# Fitting a nanobody to orotate phosphoribosyltransferase

The surface our binder covered was a patch of helices and neighbouring loops on orotate phosphoribosyltransferase from Gemmatimonadota, where charged side chains lay among hydrophobic ones. The binder was a nanobody of 124 residues, with binding loops CDR1, CDR2 and CDR3.

Here is the target: MSPDGLAVIGRLGLSTIQQSGWHVDAVGGMTLGADPVSYAISYASAGLSRPLRAFTVRKEAKTHGTEKLIEGPFRSGDKVVVIEDVITTGGSALRAIEAVRAEGGTVSGVLAVVDREEGGREKLESTGVSVIALATARQIMSVLEKHGDQRP

And here is the starting nanobody: QVQLVESGGGLVQAGDSLRLACAASGIDLDDYAMGWFRQAPGKEREYIARISWSGASTYYADSVKGRYTISRDNAKNTAYLQMNSLKPEDTANYYCAAIIPGYVDTSEEGVEYWGQGTQVTVSS

Structure prediction before any mutation:
Amino acid sequence: MSPDGLAVIGRLGLSTIQQSGWHVDAVGGMTLGADPVSYAISYASAGLSRPLRAFTVRKEAKTHGTEKLIEGPFRSGDKVVVIEDVITTGGSALRAIEAVRAEGGTVSGVLAVVDREEGGREKLESTGVSVIALATARQIMSVLEKHGDQRP
Amino acid sequence: QVQLVESGGGLVQAGDSLRLACAASGIDLDDYAMGWFRQAPGKEREYIARISWSGASTYYADSVKGRYTISRDNAKNTAYLQMNSLKPEDTANYYCAAIIPGYVDTSEEGVEYWGQGTQVTVSS
């Protein structure tokens, strides 16, 4: 992801969360794809009186010493936004939601950079969480159709 | 085609142990929490155990807590229920279930796939 793209996503993600009405202490999602977005949002929040902490959900617990999946500055009792780069089926976000709830957090909502509109939003909403996407596949295709004949 | 196939049921005596297995095909169990339910004749189905998609957390009904252990082996795409110190009251048809992660309550609402069931009969 380009530096300019990451900066834009961070600021837009933060603004979206601020406008959502969600109460949020931290942001995070399943490691790899969510991490750059979570960090960009957290970085964008650094100037606020209550910055957002960023955490990561591992795919596997460590073999010894802990059965915890969440790494980084997450605390029991936190209200979080689960982060995705792309929602397809919703599986990654669903796994992160479960991990957060199991470690004593609550999920205020899911924020995705892109919703592919492949059913993942509906599956997530069925668990009682709200979903906001910065872009949908339909929106992306609409922009490409306006400019597709002018650019390779 | 998605299938959950339970095995390991049968007739045992009170005090015995039994291990049920639930083998999945057509889905990857990494994407699911797994649950075990049981239904005795004339009774409603009881949610007795659950293990998270990662294996990091578990739930047990009070009726089985301390005697039953749920586990999973994602490499074999299989979930297990170890049942110890069996009592005649444990006689039931036992069902495994693949549960959408995020449904952590004790309801059937989040169950996406059911097994066909395996009978466990505990004689005195």

Every structure and binding outcome here was computed, and none was measured. Numbering runs sequentially along each chain and follows no antibody scheme. In each round, a script made one substitution in the baseline, meaning the best design so far.

## E112F

Carrying E112F, the complex appeared far less stable than the baseline in the prediction. Glu112, in CDR3, had formed a salt bridge with the target's Lys123. Phenylalanine has no charge to offer a lysine, which probably explains why the variant could not be placed reliably. We kept the glutamate.

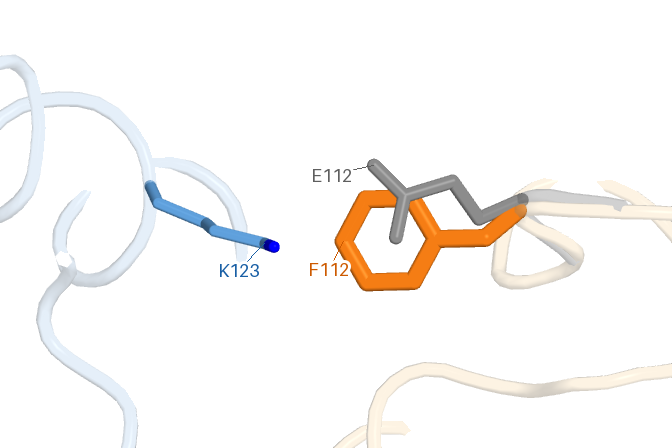
E112F is overlaid on the earlier pose beside target Lys123, with the old side chain gray, the new one orange and the target blue. Throughout, dashed lines are the polar contacts of just the one model drawn; the text goes by what most predictions agree on, which may be fewer bonds.

## R50S

Variant R50S was predicted to lower affinity sharply. Arg50, in CDR2, had paired with the target's Glu98, and with serine no dependable pose emerged. A short, neutral side chain presumably could not replace that salt bridge, so arginine stayed.

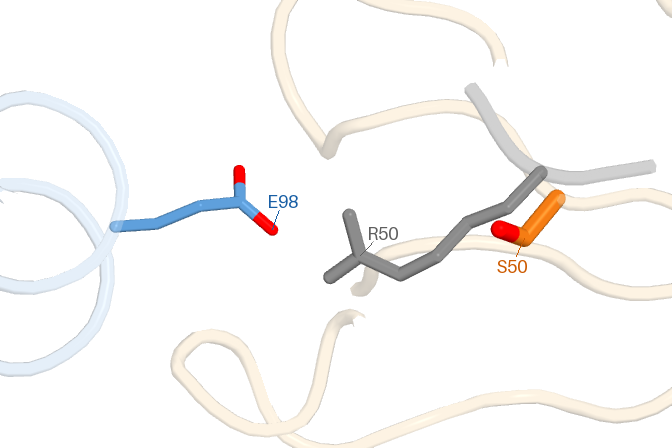
R50S is shown with target Glu98.

## T106K

Put simply, T106K left the modelled binder sticking about as tightly as before. Neither threonine nor lysine made lasting contact from this CDR3 position. Elsewhere, the binder's Ala56 picked up packing against target Glu67, to no clear benefit, and the baseline stood.

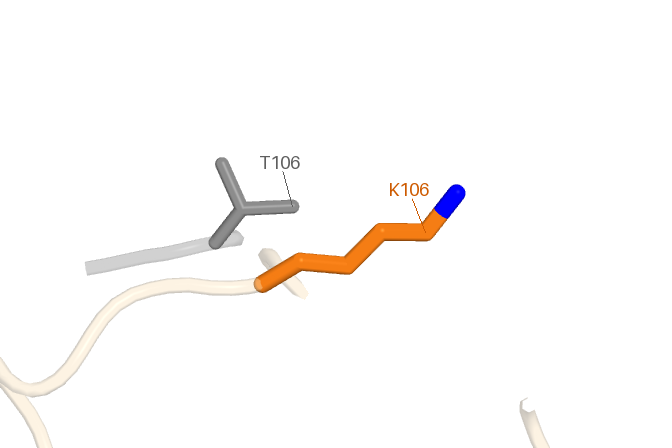
T106K is shown with no target residue near enough to draw.

## D31A

With D31A, the binder's predicted hold loosened greatly. Aspartate at this CDR1 position had made a salt bridge to the target's Arg95. Alanine left the binding geometry uncertain, plausibly through loss of the negative charge, and was dropped.

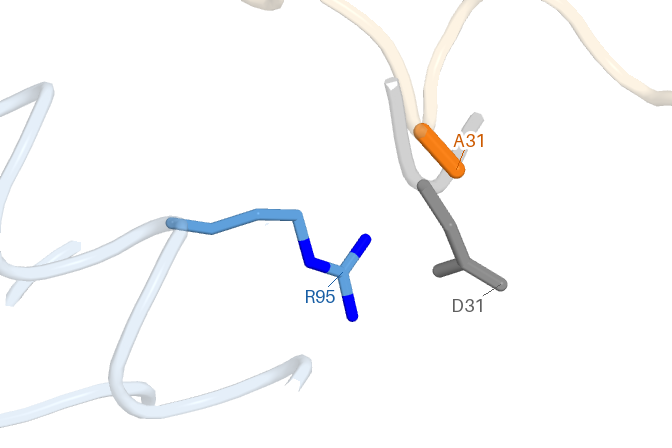
D31A appears beside target Arg95.

## A56N

Carrying A56N, the computed complex looked much less stable. Ala56, in CDR2, had rested against the target's Leu69. Asparagine, being larger and polar, may have suited that hydrophobic neighbour poorly, though there was no trustworthy pose to check. Alanine remained.

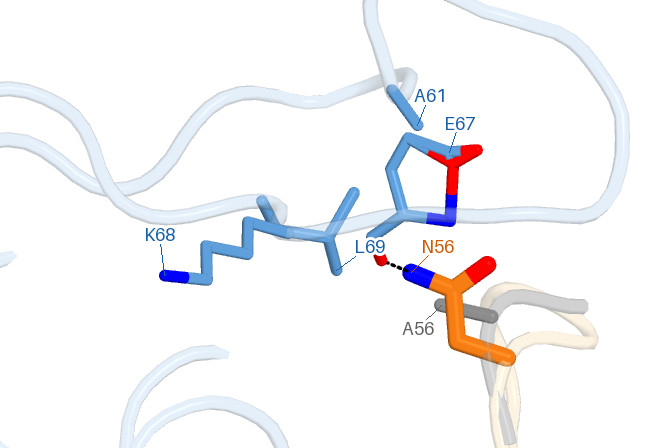
A56N is drawn among target Ala61, Glu67, Lys68 and Leu69.

## P101R

Variant P101R came out as strongly affinity-lowering in the prediction. The binder's Pro101, in CDR3, had nestled against target Leu94, Arg95 and Glu98. Arginine gave no convincing arrangement and was discarded. Perhaps a long, flexible, charged chain could not fit where a compact ring had met the helix.

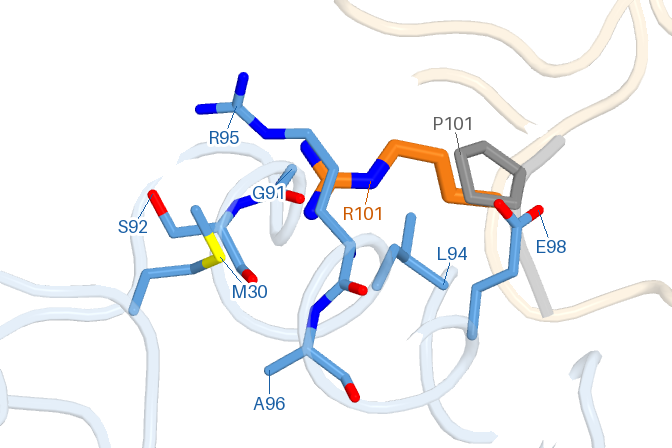
P101R is overlaid on the earlier pose, near target residues including Leu94, Arg95 and Glu98.

## I100V

Put simply, I100V was expected to make the binder stick less tightly. Ile100, in CDR3, had packed against the target's Leu94 and Lys123. Valine is only one carbon smaller, yet the pose became uncertain, suggesting that the extra reach mattered. We kept isoleucine.

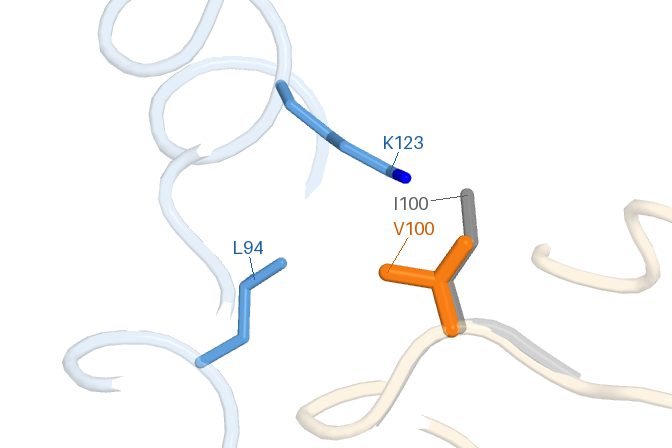
I100V is shown with target Leu94 and Lys123.

## S57W

With S57W, the modelled hold loosened. Ser57, in CDR2, had only grazed the target's Ala102, and the tryptophan variant found no well-defined placement. So faint a contact explains little, although the large ring may have been hard to accommodate. Serine stayed.

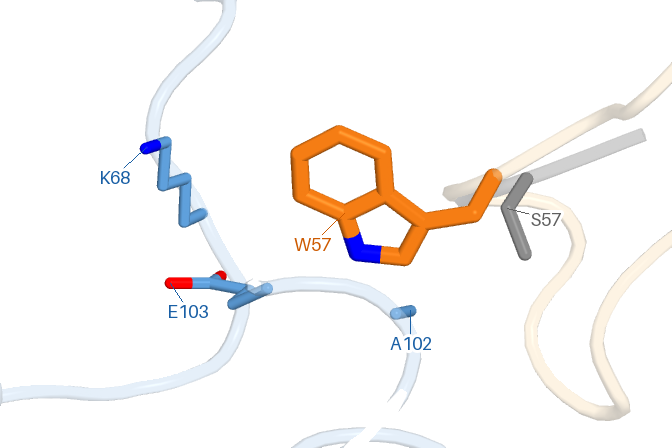
S57W appears with target Lys68, Ala102 and Glu103.

## Y103P

Carrying Y103P, the predicted complex appeared far less stable. Tyr103, in CDR3, had hydrogen-bonded to the backbone and side chain of target Ser126 while lying against that residue and Thr127. Proline yielded no reliable pose and was rejected. It probably gave up those interactions, and may also have bent the loop.

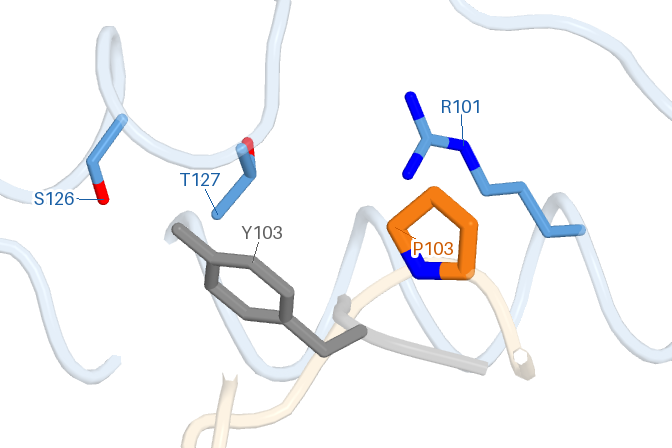
Y103P is overlaid on the earlier pose with target Arg101, Ser126 and Thr127.

## S52G

Variant S52G was predicted to enhance affinity greatly, and became the new baseline. Serine at this CDR2 position had just brushed the target's Glu98, and glycine did the same, so the contacts did not explain the gain. Extra room or backbone freedom may have helped the binder's neighbouring Trp53 settle against the target.

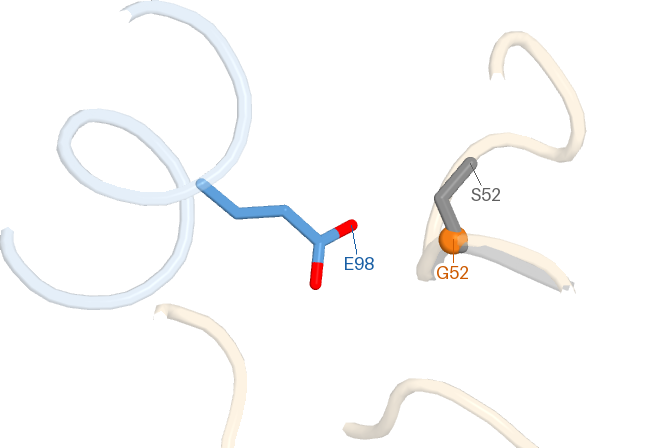
S52G is shown beside target Glu98.

## S54F

Put simply, S54F made the modelled binder stick far less tightly. Ser54, in CDR2, had touched target Leu69. Phenylalanine kept that contact and reached target Glu98, Ala99 and Ala102, while the binder's Gly102 gained a backbone hydrogen bond to Glu98. However, the binder's Ala56 lost its packing on Leu69. The ring may have displaced a loop that already fitted, and we kept serine.

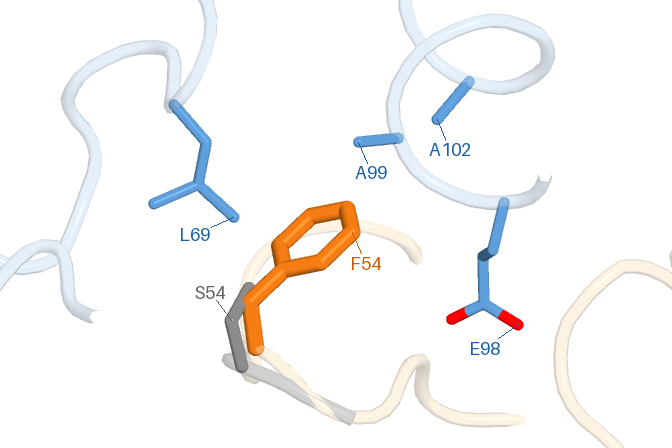
S54F is drawn with target Leu69, Glu98, Ala99 and Ala102.

## G102A

With G102A, the predicted hold tightened. Gly102, in CDR3, had made a backbone hydrogen bond to the target's Arg101. Alanine preserved it and added packing against target Ile97 and Thr127, while the binder's Val104 gained contact with target Glu98. The methyl group seemed to fill a small hollow, and it joined S52G in the baseline.

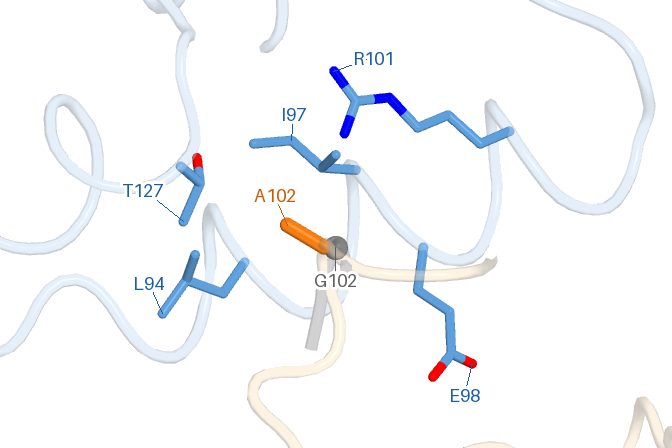
G102A appears among target Leu94, Ile97, Glu98, Arg101 and Thr127.

## E109R

Carrying E109R, the computed complex appeared more stable, and this substitution was carried forward too. Neither side chain touched the target consistently from this CDR3 position, so contacts offered no explanation. Reversing the charge might have altered longer-range electrostatics or the loop's shape.

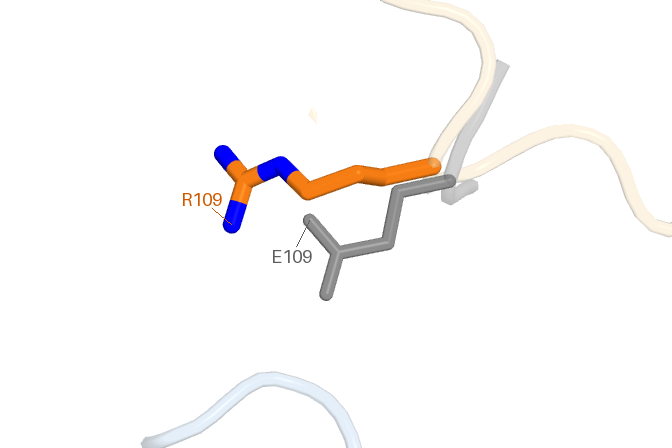
E109R is shown with no target residue close enough to include.

## R50T

Variant R50T was predicted to be strongly affinity-lowering, and was set aside. The salt bridge from CDR2 to target Glu98 vanished, threonine made no lasting contact, and the binder's Val104 lost its packing on target Arg101. As with serine earlier, arginine's length and charge seemed to be missed.

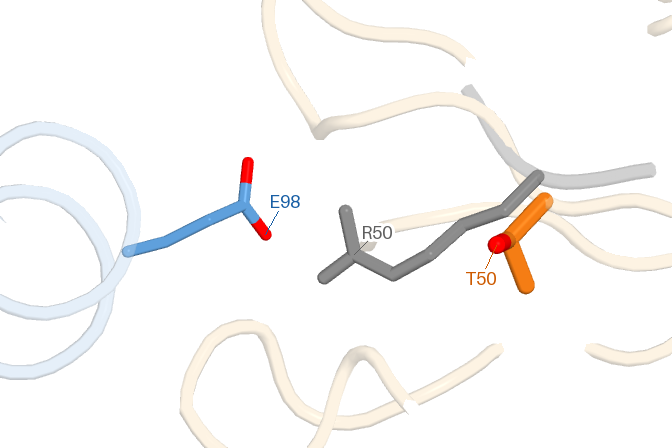
R50T is drawn beside target Glu98.

## G52N

Put simply, G52N was expected to make the binder stick much less tightly. Where glycine had skimmed target Glu98, asparagine formed a hydrogen bond to it, but the binder's Trp53 lost its own backbone bond to that glutamate. The new CDR2 side chain apparently disrupted a better arrangement, so glycine stayed.

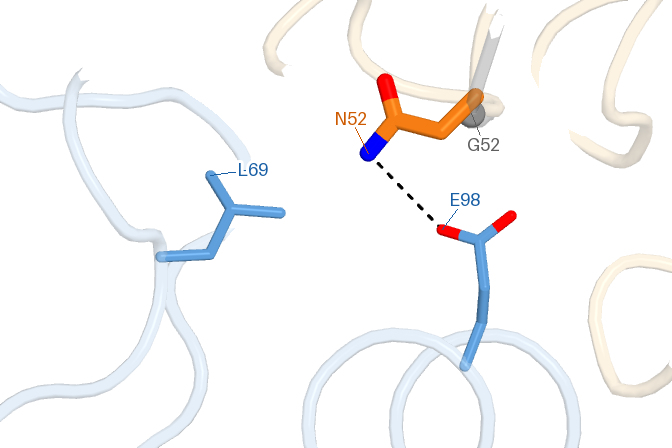
G52N appears with target Leu69 and Glu98.

## D30F

With D30F, the computed hold loosened greatly. Asp30, in CDR1, had scarcely met the target's Arg95, whereas phenylalanine packed against it. A negative charge near that arginine may have been worth more than the added contact. We retained aspartate.

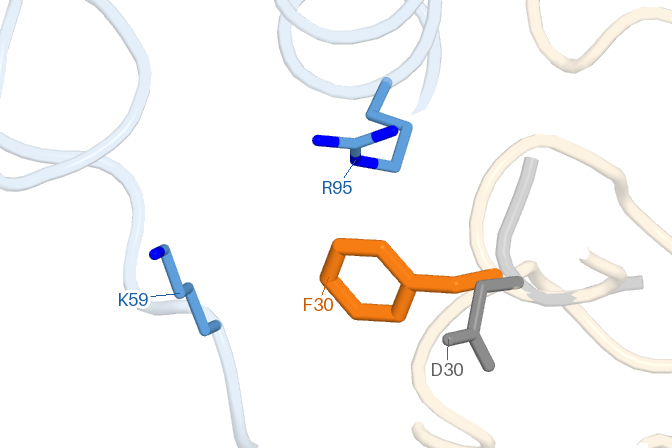
D30F is shown with target Lys59 and Arg95.

## G52Y

Carrying G52Y, the modelled complex appeared far less stable than the baseline. Glycine's light touch on target Glu98 gave way to an uncertain pose. Serine, asparagine and tyrosine had all fared worse than glycine, suggesting that this CDR2 position had little room for a side chain. The baseline stood.

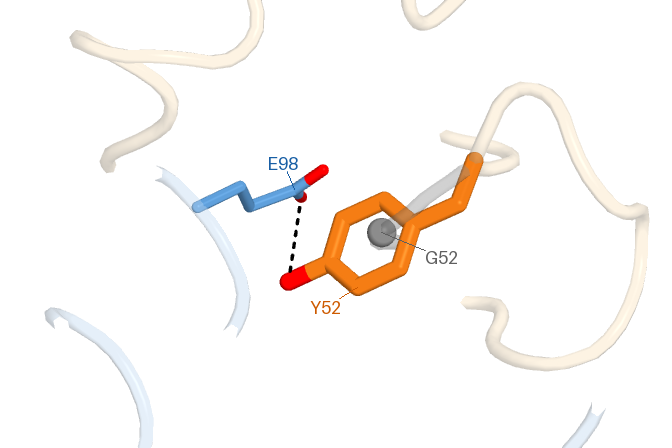
G52Y is drawn beside target Glu98.

## S52G, G102A and E109R together

The best design carried these three substitutions. It was predicted to bind far better than the start, with a confidently modelled interface.

Here is its sequence: QVQLVESGGGLVQAGDSLRLACAASGIDLDDYAMGWFRQAPGKEREYIARIGWSGASTYYADSVKGRYTISRDNAKNTAYLQMNSLKPEDTANYYCAAIIPAYVDTSERGVEYWGQGTQVTVSS

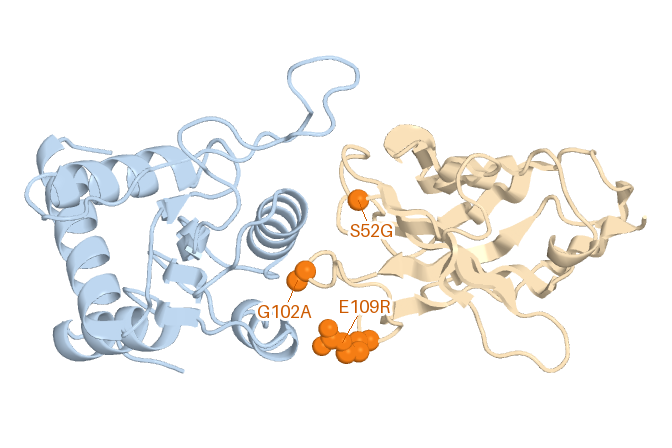
The whole final complex is shown with the target pale blue, the binder pale orange and the changes S52G, G102A and E109R as orange spheres.

So what did this target want? The predictions favored matched charges: binder Arg50 against target Glu98, and binder Glu112 against target Lys123. They also favored keeping the binder's Asp30 and Asp31, although the initial salt bridge from Asp31 was not among the final contacts.

The binder's Trp53, never substituted, packed against target Met30, Lys59, Leu69, Arg95 and Glu98, and hydrogen-bonded to the last two. Along the helices, the predictions favored a CDR3 with a full-sized isoleucine at 100, a compact proline at 101, a small methyl group at 102 and a hydrogen-bonding tyrosine at 103, with Val104 adding packing. They also preferred arginine at binder position 109, without steady contact.

In CDR2, they favored small residues: glycine at 52, serine at 54 and 57, and alanine at 56. The things to avoid were adding bulk there, removing the paired charges, and assuming that more contacts would mean tighter predicted binding.